# Mutating a nanobody against an Actinophytocola protein

The target was a polyketide cyclase/dehydrase/lipid transport protein from Actinophytocola.

Target sequence: MKHEVSTTVDAQADVVWDAVRDVEKWSEWTPTVDEIRVHGGGPIKVGAVATVRQPKQPAREWTVTELVDGRSFTWTSKGPGLRFSANHTVTTTEGTTHVELTFSVAGPLAPLASVLAGKAIRWAVDTEAASLKKWCERTSR

Starting nanobody, numbered sequentially along the chain: QVQLVESGGGLVQAGGSLRLSCAASGFTLSSAIGAWYRQAPGKEREWVAAILSDGSITKYADSVKGRFTISRDNAKNTVYLQMNSLKPEDTAVYYCYVFQFGFYWGQGTQVTVSA

The two are predicted to dock like this:
């Protein structure tokens, strides 16, 4: 399963990127997150592990696997037979800021997980994108 | 407190059958994926079979297709693995695994298949 959402954000790319990379503050702008705690504190970097708590779910550990400062990061969460991957990308095209969120589920159990949780996953990704847009546009006024 | 307890392992001759059970407590299986994994001595833990929360979809590793059947009884909060036509290569510790946003393992049950 793979779900992608793209949206435009009427804010400077660096404002949007600061909101994306500051993962411990996501609970301030998206209802999809109750709390994120980066182990050891500080800014995310490749290899950083964060505990993410989402509404009505057990906490889950995510590991940052790719980070291009100002542009994108990817983190993954692994379990037996399942690998979750999320990418956040911020770009500028012709003066317009674009955000793309990608969420994927891989592994031998992925077809079953997609049936079980696919609707909830799509809702969460869509809601995060919309919430990021609203937050950044309000903050830039 | 999620607990998964496997049972039904043991010693069996090649060609024989065993039925493994995984009983869940502190957790309702009717909203979870159930699965079985196994680990033979000196090998990595490998996936064997999986079943969707309502039983509508089952999947099997190629090595067990046609011989093993995964099932569930949600009223008993239990997942089963029927193992037929057992081979010595099926000798392993068998682990129950469930997924419902979190990942949960049982303690394992030994299955030994003698030639």
């Amino acid at each position: 399963m793979k779900h992608e959402v793209s949206t435009t954000v009427d804010a400077q790319a660096d404002v949007v990127w600061d909101a994306v990379r500051d993962v411990e503050k996501w609970s301030e702008w998206t209802p999809t997150v109750d709390e994120i705690r980066v182990h050891g504190g500080g800014p995310i970097k490749v290899g950083a592990v964060a505990t993410v708590r989402q509404p009505k779910q057990p906490a889950r550990e995510w590991t940052v696997t790719e980070l291009v400062d100002g542009r994108s990061f990817t983190w993954t969460s692994k379990g037996p037979g399942l690998r979750f991957s999320a990418n956040h990308t911020v770009t500028t095209t012709e003066g317009t800021t674009h955000v793309e969120l990608t969420f994927s589920v891989a592994g031998p159990l992925a077809p079953l997980a997609s049936v079980l949780a696919g609707k909830a996953i799509r809702w969460a990704v869509d809601t995060e994108a919309a919430s990021l847009k609203k937050w950044c546009e309000r903050t830039s006024r | 407190q999620v607990q998964l307890v496997e049972s039904g392992g043991g010693l069996v001759q090649a060609g024989g059958s065993l039925r493994l059970s995984c009983a869940a407590s502190g957790f309702t299986l009717s909203s979870a994926i159930g699965a079985w994994y196994r680990q033979a001595p000196g090998k990595e833990r490998e996936w064997v079979a999986a079943i969707l929360s309502d039983g509508s979809i089952t999947k099997y590793a190629d090595s067990v297709k046609g011989r093993f059947t995964i099932s569930r009884d949600n009223a008993k909060n239990t997942v089963y693995l029927q193992m037929n036509s057992l081979k010595p290569e099926d000798t392993a510790v068998y682990y129950c695994y469930v997924f419902q946003f979190g990942f949960y393992w049982g303690q394992g049950t030994q299955v030994t298949v003698s030639a």

All structures and effects on binding were computed, and none was tested by experiment.

## Step 1: I57G

On a first look, I57G in the binder's CDR2 seemed to hurt predicted binding. Neither the starting design nor the mutant could be placed reliably on the target, so no contact explained the cost of removing this hydrophobic side chain. The starting sequence remained the working design.

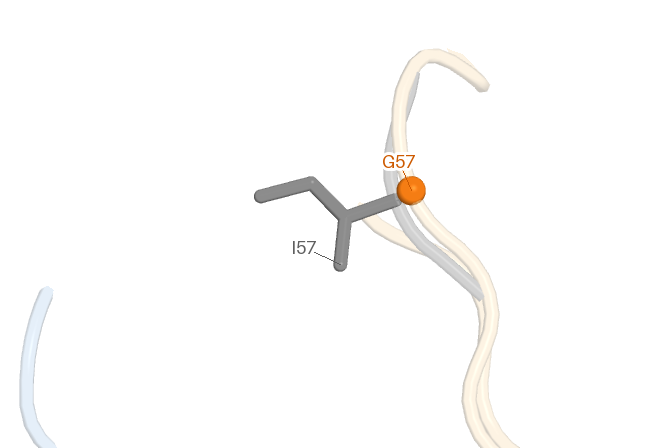
I57G, with the old binder laid onto the new pose, the old side chain gray and the new residue orange; target residues, blue in other close-ups, are too distant to appear. In every panel, a dashed line is a polar contact in that particular model; the discussion ignores those that don't recur across predictions.

## Step 2: Y97F

The modelled complex with Y97F in CDR3 was likely looser than that of the working design. The mutation removed a hydroxyl and kept the aromatic ring, but both binding modes were too uncertain to show why this mattered. Y97 stayed.

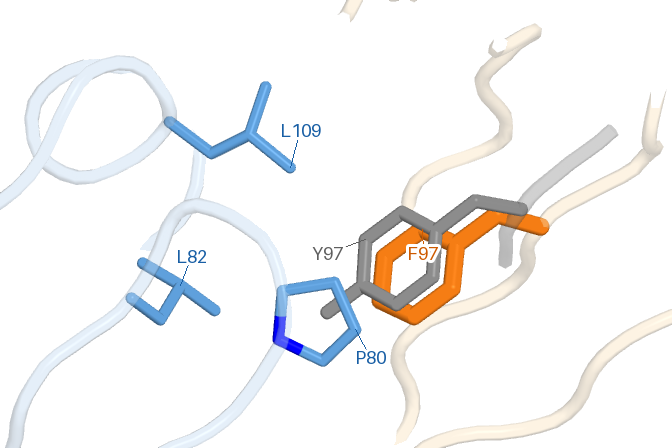
Y97F with target residues P80, L82 and L109.

## Step 3: F103Y

Predicted binding improved with F103Y in CDR3. The binder now adopted a well-defined pose, with Y103 against target G79 and P80, where a strand runs into a loop. Tyrosine retains a flat ring suited to such a surface, and its hydroxyl may have better suited a partly exposed position. F103Y entered the working design.

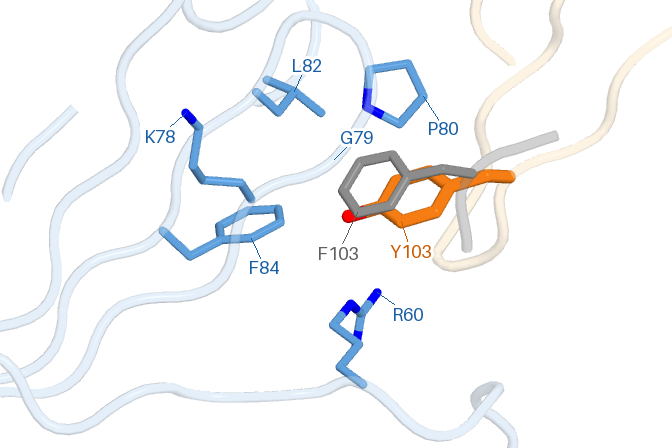
F103Y with target residues including R60, G79 and P80.

## Step 4: I33Y and F99L

According to the model, I33Y in CDR1 and F99L in CDR3 together probably lowered affinity greatly. Binder I33 had rested against L112, A113 and L116 on a target helix, and F99 against target L82; the mutant had no dependable pose. Tyrosine may have crowded the helix, or leucine may have covered too little surface, but their effects could not be separated. Both were discarded.

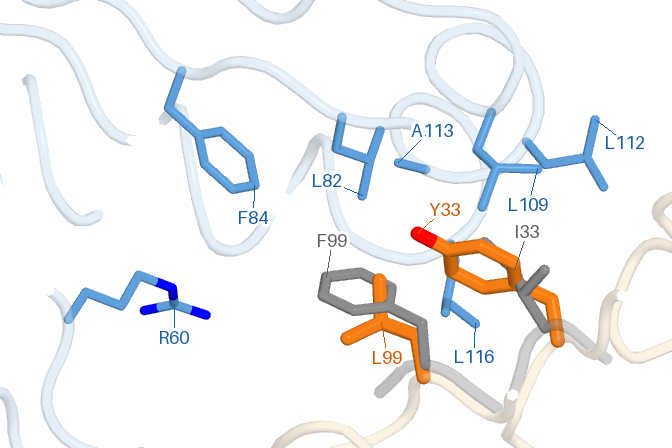
I33Y and F99L laid onto the earlier pose, with target residues including L82, L112, A113 and L116.

## Step 5: G102P

G102P in CDR3 was computed to be strongly unfavorable. Binder G102 had only grazed target P58 and R60, yet replacing it left the binding mode unresolved. Proline adds bulk and restricts the backbone, so it may have prevented a loop shape that glycine allowed. G102 was retained.

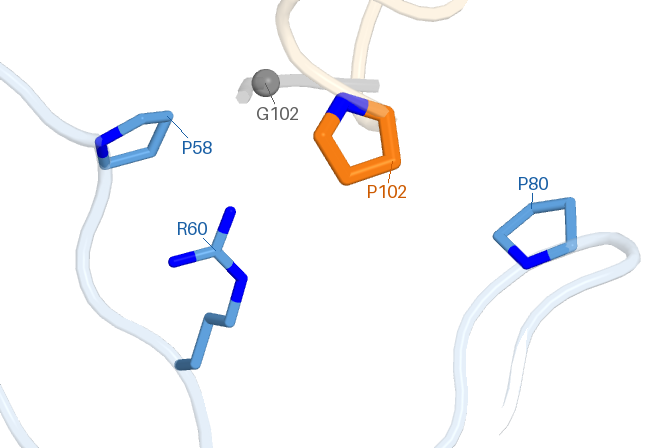
G102P laid onto the earlier pose, with target P58, R60 and P80.

## Step 6: Y97I

Y97I seemed to hurt predicted binding severely. Binder Y97 had contacted target P80 and L109 and formed a hydrogen bond to the P80 backbone. With isoleucine, no clear pose emerged. A shorter, branched side chain probably could not replace the ring's broad packing surface, and the mutation was dropped.

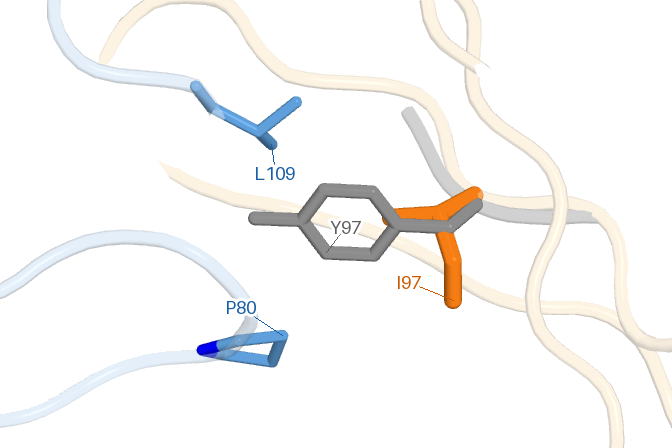
Y97I laid onto the earlier pose, with target P80 and L109.

## Step 7: F101G

The complex bearing F101G in CDR3 was predicted to be tighter than that of the working design. Binder F101 had leaned on target Q57 and A117 while its backbone hydrogen-bonded to target R60. Glycine gave up the packing but kept the bond. The ring was apparently dispensable, and removing it may have let the loop settle more easily. F101G was carried forward.

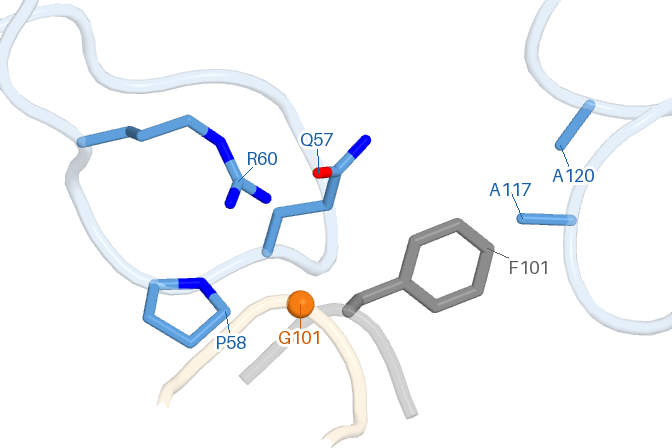
F101G with target residues including Q57, R60 and A117.

## Step 8: Y103F

Predicted binding was impaired by the reversion Y103F. In the current working design, Y103 formed a hydrogen bond to target R60 as well as covering G79 and P80. Phenylalanine kept that packing and added target F84, but lost the bond. This agreed with step 3 in favoring the hydroxyl, and Y103 stayed.

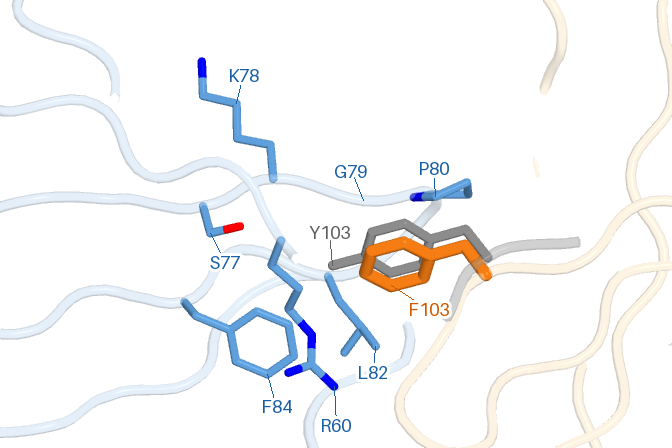
Y103F with target residues including R60, G79, P80 and F84.

## Step 9: Y97H

In the model, Y97H probably reduced affinity sharply. Tyrosine's contacts with target P80 and L109, including its bond to the P80 backbone, gave way to an uncertain placement of the binder. Histidine is aromatic but smaller and more polar, and may have matched these nonpolar residues poorly. It was not adopted.

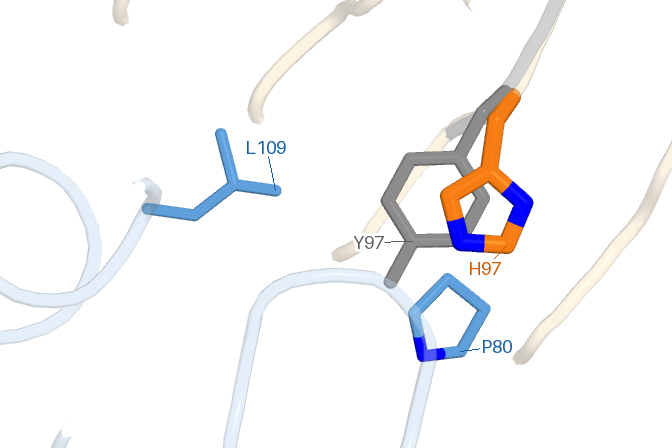
Y97H laid onto the earlier pose, with target P80 and L109.

## Step 10: Y97F

Y97F, now made alongside G101 and Y103, was computed to be favorable. Phenylalanine lost the hydrogen bond to the target P80 backbone but still lay against P80 and L109, suggesting that the hydrophobic ring mattered more than the bond. The same mutation had been unfavorable in step 2, before the binder had a defined pose, so its effect depended on the surrounding sequence. Y97F joined the working design.

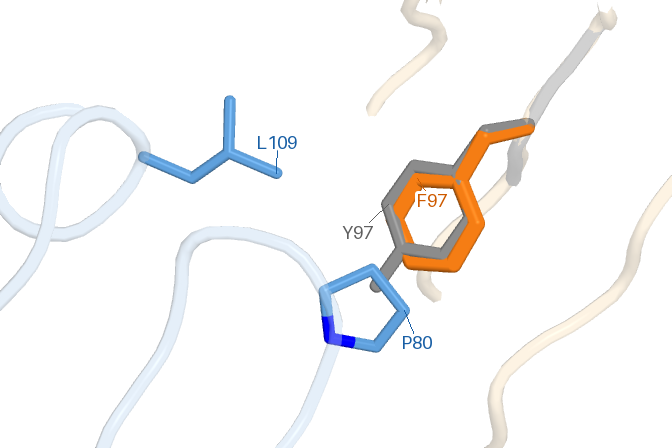
Y97F with target P80 and L109.

## Step 11: F99W

F99W appeared to damage predicted binding badly. Binder F99 had sat against target strand residues L82 and F84, whereas the mutant could not be positioned with confidence. The larger double ring may not have fitted the available space. F99 was kept.

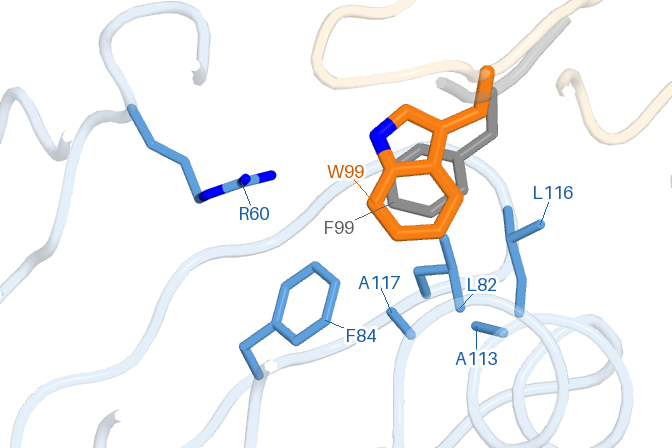
F99W laid onto the earlier pose, with target residues including L82, F84 and L116.

## Step 12: G102R

The modelled complex with G102R was likely much looser than that of the working design. Glycine had merely brushed target P58, and arginine left the binder without a settled pose. Two very different replacements had now fared poorly, suggesting a need for glycine's small size or backbone freedom. The working design was unchanged.

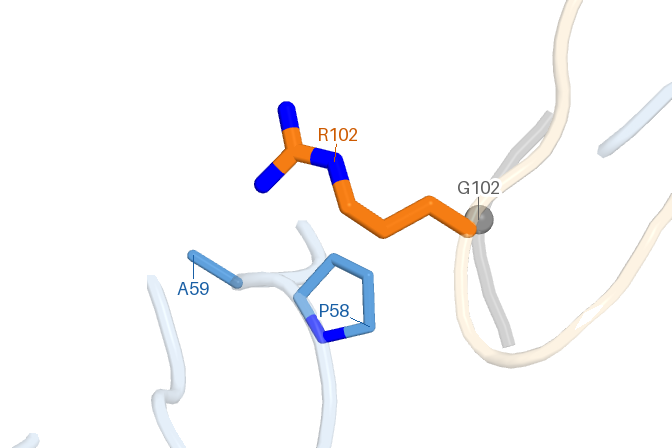
G102R laid onto the earlier pose, with target P58 and A59.

## Step 13: S31N and S53G

Predicted binding improved with S31N in CDR1 and S53G in CDR2. Both serines had lightly touched target L116; N31 still did, while G53 made no consistent contact.

The larger changes lay elsewhere. Binder L52 and F99 gained packing against target L116, and binder I57 against target V115, while F99 lost its contact with target F84. The pair may have helped the loops settle against the helix, although neither mutation could be credited alone. Both were carried forward.

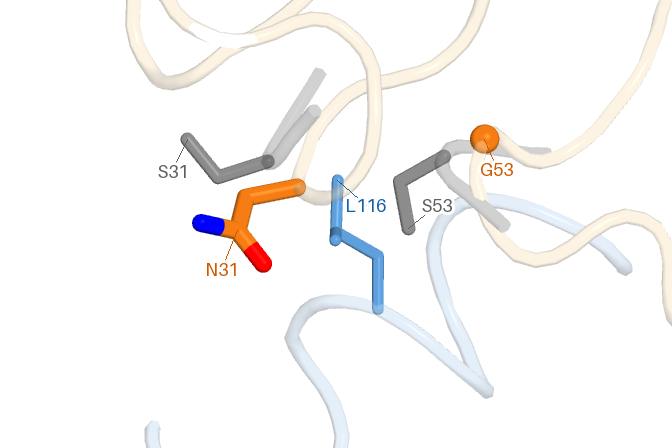
S31N and S53G with target L116.

## Step 14: F97L and F99L

The model indicated that F97L with F99L probably lowered affinity. Binder F97 had packed against target P80 and L109, but L97 only skimmed P80. Binder L99 kept the contact with target L82 and lost that with L116. Leucine preserved hydrophobic character but apparently lacked the reach to bridge each pair. The cost could not be assigned to either mutation, and both phenylalanines stayed.

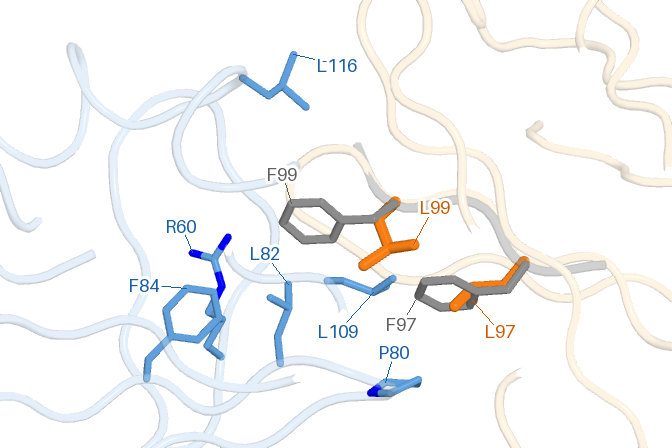
F97L and F99L with target residues including P80, L82, L109 and L116.

## Step 15: Y103L

Y103L was predicted to be strongly unfavorable. Binder Y103 had lain across target G79 and P80, and the mutant had no reliable binding mode. Leucine lacks both the hydroxyl and the flat ring, which may explain why it cost more than phenylalanine had in step 8. Y103 was retained.

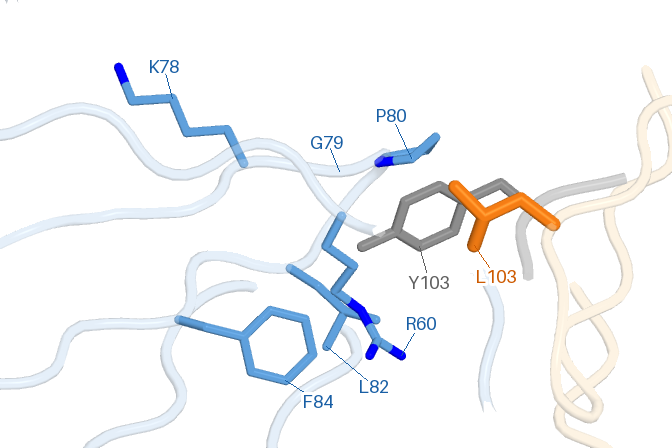
Y103L laid onto the earlier pose, with target residues including R60, G79 and P80.

## The design with S31N, S53G, Y97F, F101G and F103Y

The best design overall was the one reached in step 13. It was predicted to bind far better than the starting nanobody, through a confidently modelled interface.

Final sequence: QVQLVESGGGLVQAGGSLRLSCAASGFTLSNAIGAWYRQAPGKEREWVAAILGDGSITKYADSVKGRFTISRDNAKNTVYLQMNSLKPEDTAVYYCFVFQGGYYWGQGTQVTVSA

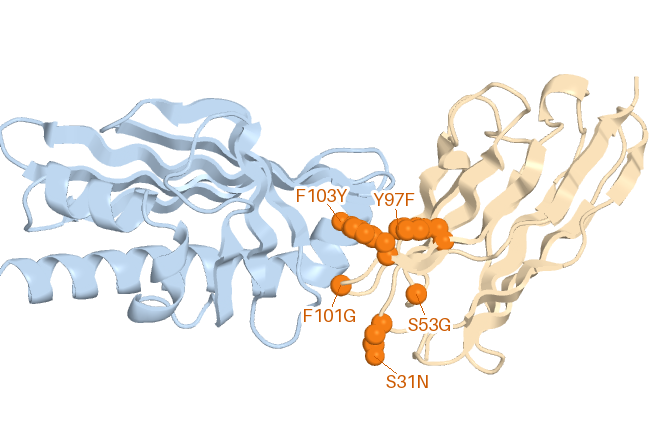
The whole final complex, with the target pale blue, the binder pale orange and the side chains that differ from the start as orange spheres.

## What this target wants from a binder

The predictions favored aromatic side chains around the target's P80 loop. Binder F97 bridged target P80 and L109, while Y103 covered G79 and P80. Tyrosine was preferred at 103, although its hydrogen bond to target R60 was absent from the final interface. Binder framework residues Y37 and W105 also met P80, with Y37 hydrogen-bonding to the backbone of target P80 and G81; neither was varied.

The target's helix was covered by aliphatic residues: binder I33, L52 and I57 together contacted target L112, A113, V115 and L116. Binder F99 linked that helix to target L82. Nearby, binder W47 lay against target P108 and L109, and binder K59 bonded to the P108 backbone, though no alternatives were tried at these two positions.

Within CDR3, the predictions favored glycine at 101, where the backbone bonded to target R60, and at 102. They also favored N31 and G53 as a pair. They argued against isoleucine or histidine at 97, tryptophan at 99, proline or arginine at 102, leucine at 103 and glycine at 57, and against F99L combined with either I33Y or F97L. Overall, they favored six-membered aromatic rings at 97, 99 and 103, with small, flexible residues in the loop between the last two.